# Helices against a mixed surface: a minibinder for an IclR-type domain protein

A surface that mixes charged and oily side chains poses a double problem. Its partner must cover the nonpolar groups while compensating any charges it takes away from water. The site studied here, on an HTH iclR-type domain-containing protein from Acetobacteraceae, set several arginines beside a largely hydrophobic helix. The binder was a helical miniprotein of 78 residues.

Target sequence: MARRSLRRPVPVPYARMNEKDRERARGLILAHVRNALVAGPHAVLELRKGLPVEALGAFPIVLNEMVEAGEIASMGHSVYARVPWMPATRKVVASPVKDMVFAALSELAREGSLPEELAENLVLPLKTVQRALVDLEGEGMIHESRIPGRYRPVSRRMASHVRRGAAGRIFADVLSHA

Starting binder sequence: SEDEDIAEYGDAFISGFENRPGYIKQHGLSKKQIDLLIKKLSEYLEEIAKNFKSKKRKKRFLKRMKKRLKKLKKKLMQ

In silico complex, binder last:
């Protein structure tokens, strides 16, 4: 029983890391999270999977620092995205909630719907609706209306001319130039 | 109308940058990088604007976008 625990590496807590190990862990986390979120929003567990054990003890702290610095945003339900909000370029797994939200947006007012209105109408948690809206916008299926905070479907005509992840690609491209 | 959909999308696209000046500034962009950002945003909006049916609405949209990009550039240069 006890011998199995001795053979599995356990992450070192951040408080017990020396400064050199903290800086290394921070660098690994920053690089990984930045790279992952180019493709769109990610759950915290998805982000954690890509990190080596020596970084795991620092992961919650560095992630929180990135949020506090405004580099990334919590989207609810332990989901994170780049700031400014950027449509994802990676395919998002199909979801019944996402389909329900999209259908509701297609049937509701032309000026768009607030996440709170959608959550109330669909009887879903607000954070669940917010995740679906992030995913739908990342897929190029919806956009914010002229009224701030309201979302509506991308029209069929616009869908053929919208580049998925345009905002994120433009910003990343600018960051890569000296 | 279709023209209104194009304008609404463009407004939302630019709002994403206008609402996050602190995040953008954190990256320590040079003046050259800020100029490049504004140029690339402008180019994409012009690309979208090619889909306007009305030349009058297209011109109005691009004029409005130019003003907003100028203000954004100024804010980022601060």

All structures and binding effects were model predictions, and experiments might show something different.

Each mutant was built on the reference, meaning the best design up to that point, and compared with it. All mutations were in the binder.

## The first helix, from its acidic end onward

Introducing Glu4Gln + Ile6Ala left the binder's predicted affinity about unchanged. Glu4 had only grazed target Arg146, and glutamine found no lasting partner. Ile6 had rested against target Met158, which alanine scarcely reached. Elsewhere, binder Asp11 lost its salt bridge to target Arg146, while binder Phe13 and Asn51 gained contact with target Ile170 and Met158, respectively. Losses and gains may have offset each other, and the starting design remained the reference.

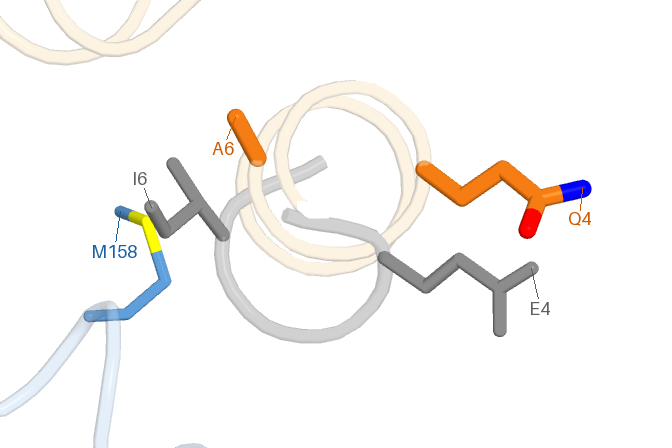
Ile6Ala and Glu4Gln are shown with target Met158, with old side chains in gray, new ones in orange and target residues in blue. In every panel, a dashed line is a polar contact in that particular model; the text goes by what most predictions agree on, which may be fewer bonds.

Ile6Tyr + Arg20Pro, when modeled, appeared to impair binding severely. Ile6 had touched target Met158, and Arg20 had lain against target Val83 and Trp85. The mutant could not be placed reliably, so its contacts were unknown. Proline lacks the amide hydrogen that a helix uses and may have distorted the backbone, although the bulky tyrosine could also have contributed.

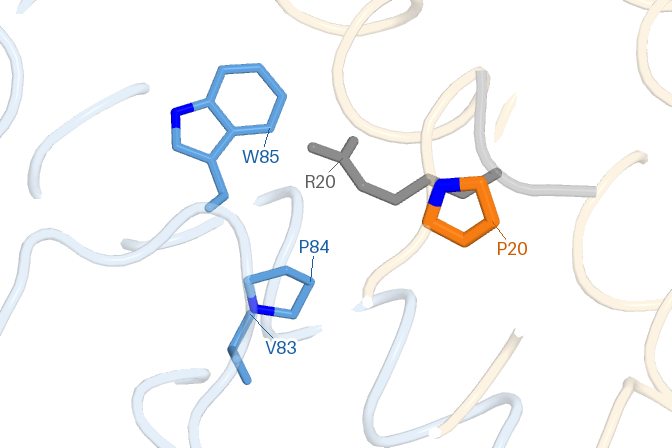
Arg20Pro is shown with target Val83, Pro84 and Trp85.

Asp5Trp + Ile24Glu, compared with the reference, was predicted to reduce affinity greatly. Asp5 had formed a salt bridge with target Arg152, and Ile24 had leaned on target Phe171. No dependable complex emerged, but either mutation offered a plausible cause: one removed a complementary charge, and the other put a carboxylate where a hydrocarbon had met an aromatic ring.

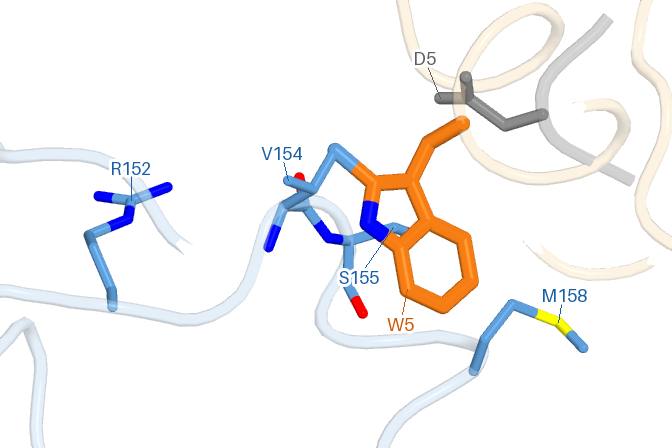
Asp5Trp is shown with target Arg152, Val154, Ser155 and Met158.

Ile14Met + Lys31Glu seemed neutral for computed binding. Neither position, in the first and second helices respectively, held a steady contact with the target before or after. That probably explained why even a charge reversal was tolerated. The mutations were not kept.

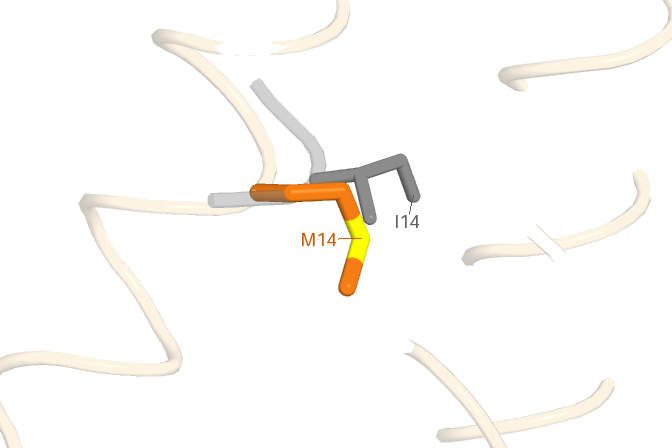
Ile14Met is shown, with no target residue near enough to be drawn.

For Glu2Gln + Asp5Asn, the prediction was a setback. The two acids had paired with target Arg157 and Arg152, respectively. Their amides preserved size and shape while removing charge, so, although the mutant's placement was uncertain, the result suggested that at least one of these salt bridges mattered.

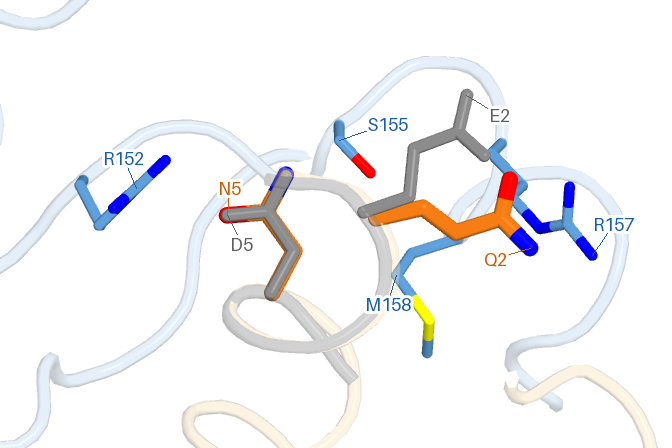
Asp5Asn and Glu2Gln are overlaid on the reference pose, with target Arg152, Ser155, Arg157 and Met158.

## Around target Phe171 and Met158

Introducing Phe17Ile + Arg20Asn + Gln26Gly + His27Phe decreased predicted affinity. Phe17 had touched target Ala167, Arg20 had met target Val83 and Trp85, and His27 had covered target Phe171 and Leu175. Gln26 had no regular partner. Reshaped packing or a helix loosened by glycine might have been responsible, but no trustworthy structure was available to distinguish them.

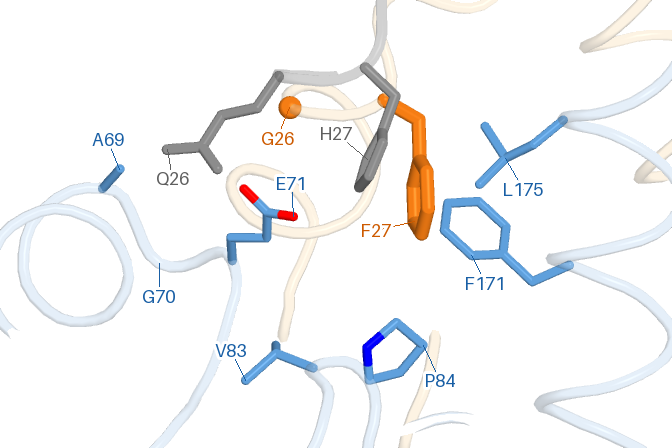
His27Phe and Gln26Gly are overlaid on the reference pose, with target Ala69, Gly70, Phe171 and Leu175.

In the model, Tyr23Leu + Gln33Trp appeared to impair binding. Tyr23 had lain against target Gly70 and Phe171, while Gln33, in the second helix, had hydrogen-bonded to the backbone of target Val174 and His177. The new contacts were unresolved. Leucine offered less surface than tyrosine, and a rigid indole was probably a poor substitute for a slender amide.

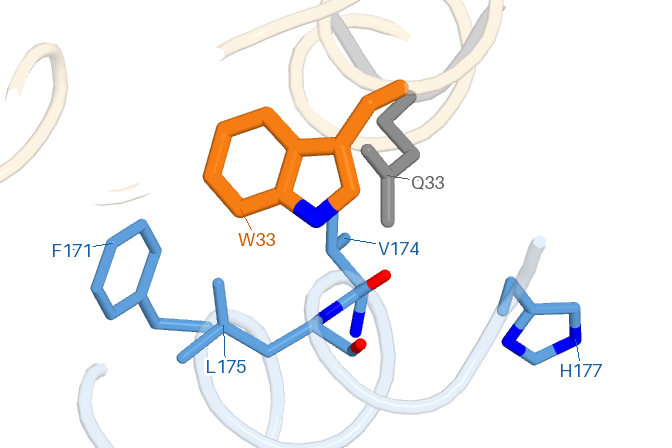
Gln33Trp is overlaid on the reference pose, with target Phe171, Val174, Leu175 and His177.

Relative to the reference, Ile14Met + Gln26Lys was predicted to preserve affinity. Position 14 again stayed clear of the target. Lys26 brushed target His42, and binder Tyr23 gained contacts with target Ala39 and Gly40 and a hydrogen bond to the backbone of target Pro41. These additions brought no evident benefit, and the reference stood.

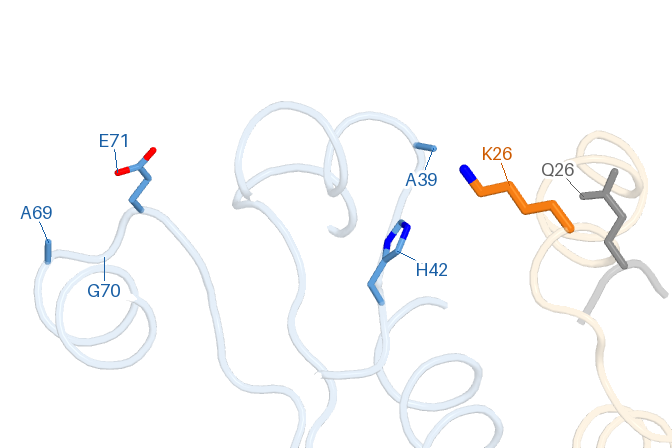
Gln26Lys is shown with target Ala39, His42, Ala69, Gly70 and Glu71.

Asp5Glu + Tyr9Glu + Glu18Gln + Tyr23Pro seemed to hurt computed binding badly. Tyr9 had nestled among target His143, Met158 and Val162, a largely nonpolar setting ill suited to glutamate. Proline removed the ring beside target Phe171 and may have disrupted the helix. Lengthening the acid facing target Arg152 and neutralizing the unengaged Glu18 looked milder, but the mutant had no credible bound arrangement and the effects could not be separated.

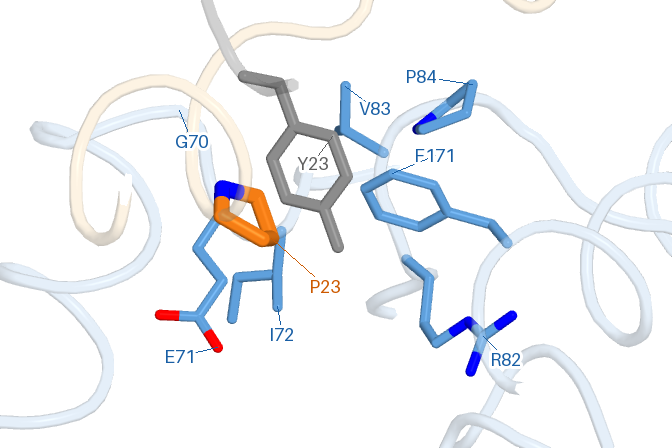
Tyr23Pro is overlaid on the reference pose, with target Gly70, Val83, Pro84 and Phe171.

Tyr9Ile + Ala12Lys + Ile24Met + Gln33Leu amounted to a predicted setback. The mutant gave up the ring at position 9 and the amide that bonded to the target backbone at 33, and altered the side chain against target Phe171. Lysine replaced a small residue touching target Glu144, where it might have brought either attraction or crowding. The geometry was too uncertain to say which.

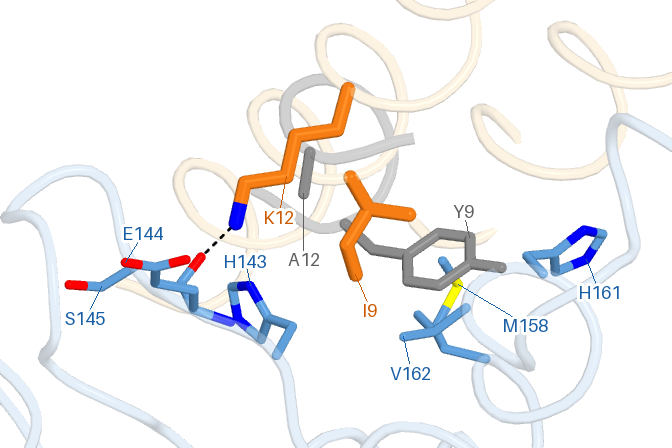
Tyr9Ile and Ala12Lys are shown with target His143, Glu144, Met158 and Val162.

Introducing Ile6Leu + Ile24Gln lowered the expected affinity. The isoleucines had contacted target Met158 and Phe171, respectively, and their replacements could not be located with confidence. Since position 6 had tolerated alanine, suspicion fell on the polar glutamine facing an aromatic ring, though a poor fit for leucine was not excluded.

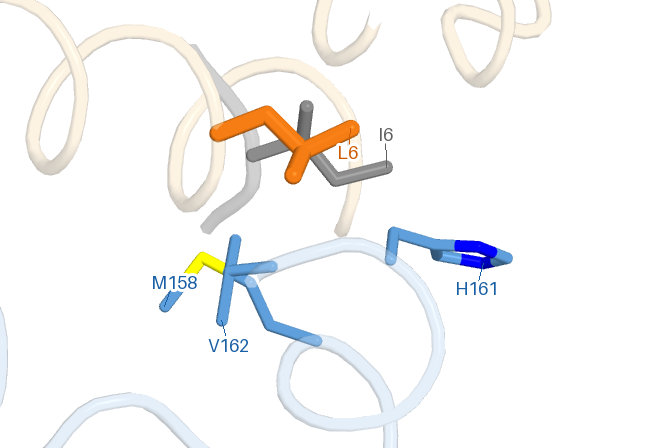
Ile6Leu is shown with target Met158, His161 and Val162.

## Along the target's C-terminal helices

When Gly16Ile + Met65Gln was modeled, it appeared to enhance binding. Gly16 had made no steady contact, whereas isoleucine reached target Ala167. Replacing glycine plausibly filled a gap and steadied the first helix as well. Position 65, in the third helix, engaged the target in neither form, although an indirect contribution remained possible. This mutant became the reference, carrying both mutations forward.

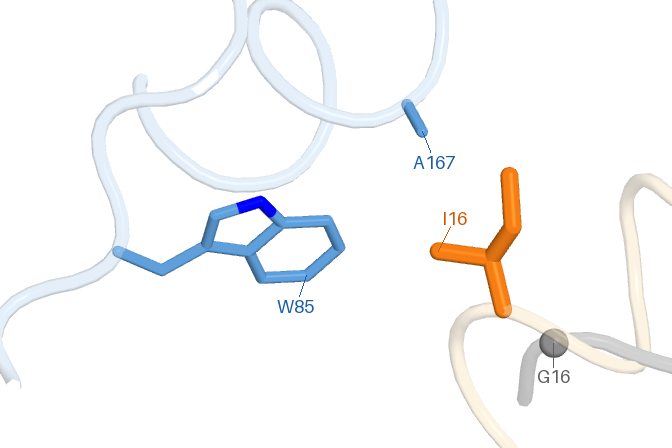
Gly16Ile is shown with target Trp85 and Ala167.

Against that new reference, Tyr23Arg + Gln33Ile was predicted to reduce affinity sharply. Tyr23 had sat among target Val83, Pro84 and Phe171, and Gln33 had retained its bonds to the target backbone. The mutant yielded no reliable complex. A charge among nonpolar groups and a hydrocarbon facing backbone polar groups were both likely mismatches.

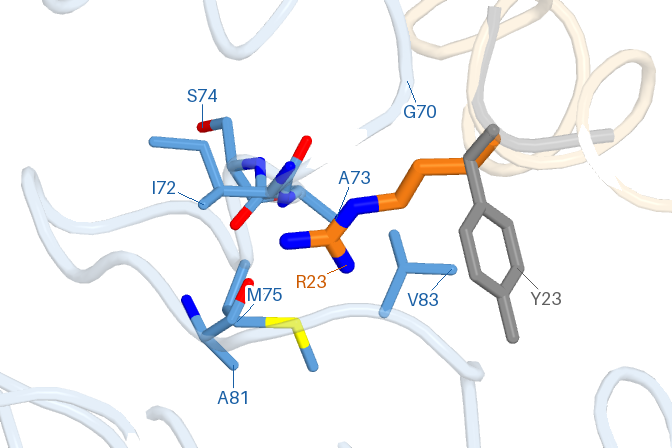
Tyr23Arg is overlaid on the reference pose, with target Gly70, Ser74, Met75 and Val83.

Glu2Lys + Glu8Phe + Lys40Trp + Asn51Gln seemed very damaging to modeled binding. Glu2 had paired with target Arg157, and Glu8 had held both target Arg152 and the backbone of target Arg146. Reversing one charge and removing the other probably spoiled this match. Lys40's salt bridge to target Asp173 was also forfeited, and the amide bonded to target His161 was lengthened. With no secure placement, blame could not be assigned.

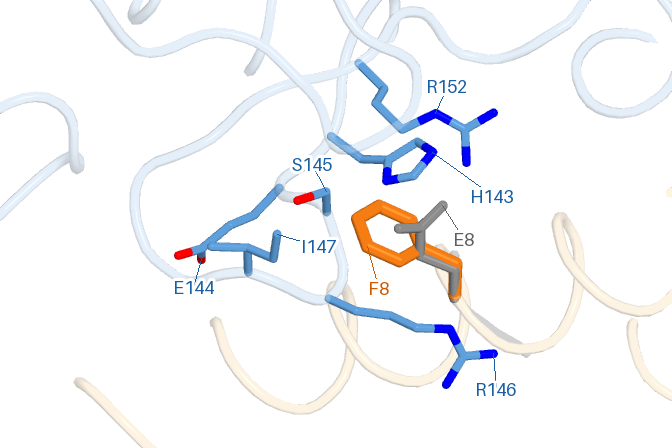
Glu8Phe is overlaid on the reference pose, with target His143, Ser145, Arg146 and Arg152.

The computed verdict on Glu8Phe + Ala12Leu + Tyr44Ser + Glu47Asp was a large setback. Glu8's carboxylate was again removed, and leucine added bulk beside target Glu144. Tyr44 and Glu47, which had both engaged target Arg163, were shortened. The new contacts could not be established. Glu8Phe was a shared suspect in this mutant and the preceding one, but had not been tested alone.

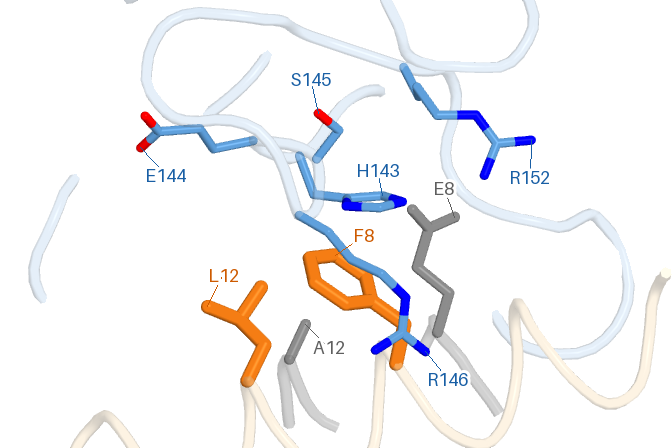
Glu8Phe and Ala12Leu are shown with target His143, Glu144, Arg146 and Arg152.

## The face of the second helix

Introducing Lys40His + Asn51Leu increased predicted affinity. Histidine stayed against target Ile170 and exchanged lysine's salt bridge with target Asp173 for a hydrogen bond. Leucine surrendered asparagine's hydrogen bond to target His161 but lay against both that ring and target Met158, while its backbone bonded to target Arg157. Binder Tyr44 lost touch with target Ile170. Better nonpolar burial may have outweighed the losses, and both mutations entered the reference.

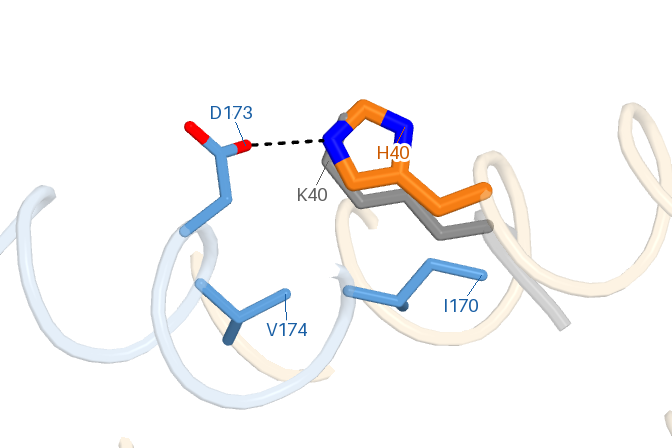
Lys40His is shown with target Ile170, Asp173 and Val174.

Modeled on that background, Ile14Leu + Pro21Val + Tyr44Gly + Lys53Arg appeared to enhance binding. Glycine abandoned tyrosine's contacts with target Arg163 and Ala166, positions 14 and 21 remained unengaged, and Arg53 stayed near the like charge of target Arg157. Elsewhere, binder Phe13 shifted from target Ala166 to Ile170, binder Arg20 gained a salt bridge with target Glu137, and binder Ile6 left target Met158. These contacts did not clearly explain the gain. Removing a bulky ring or a helical proline may have let the helices settle differently. All four mutations were kept.

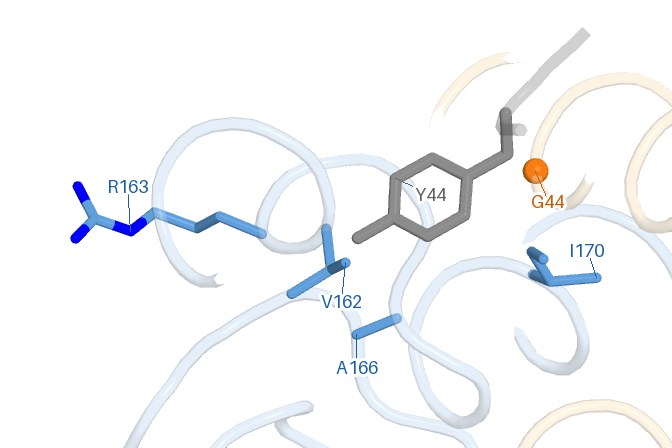
Tyr44Gly is shown with target Val162, Arg163, Ala166 and Ile170.

## The interface as a whole

That last mutant was the best design, with far better predicted binding than the start. It carried Ile14Leu + Gly16Ile + Pro21Val + Lys40His + Tyr44Gly + Asn51Leu + Lys53Arg + Met65Gln.

Final binder sequence: SEDEDIAEYGDAFLSIFENRVGYIKQHGLSKKQIDLLIKHLSEGLEEIAKLFRSKKRKKRFLKRQKKRLKKLKKKLMQ

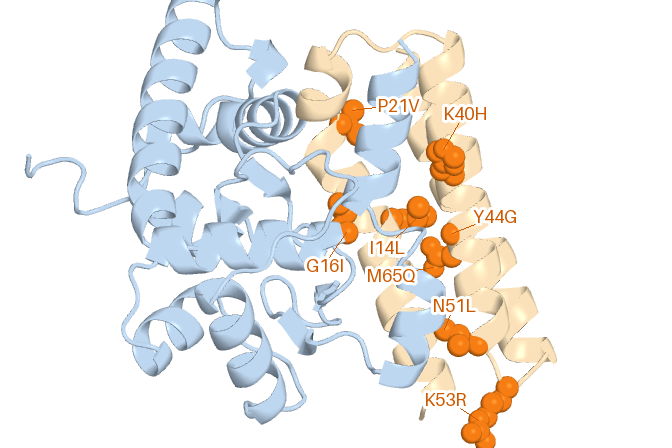
The final complex is shown with the target in pale blue, the binder in pale orange and side chains that differ from the start as orange spheres.

The predictions favored acids at binder positions 2, 5 and 8, facing the target's Arg157, Arg152 and Arg146. Beyond these they favored a mostly nonpolar stripe on the binder: aromatic Tyr9 against target His143, Met158 and Val162, a small Ala12, Phe13 on target Ile170, Ile16 and Phe17 over target Ala167, and Tyr23, Ile24 and His27 around target Phe171. On the second helix, they favored glutamine at 33 for the target backbone, histidine at 40 for target Asp173, and leucine at 51 for target Met158 and His161. Large side chains at binder positions 6 and 44 appeared dispensable.

Because mutations always came in groups, each preference remained an inference. Taken together, the predictions argued against neutralizing or reversing the acids at 2, 5 and 8, putting proline at 20 or 23, replacing the amide at 33 with a hydrophobic group, or bringing charged or strongly polar side chains into positions 9, 23 and 24.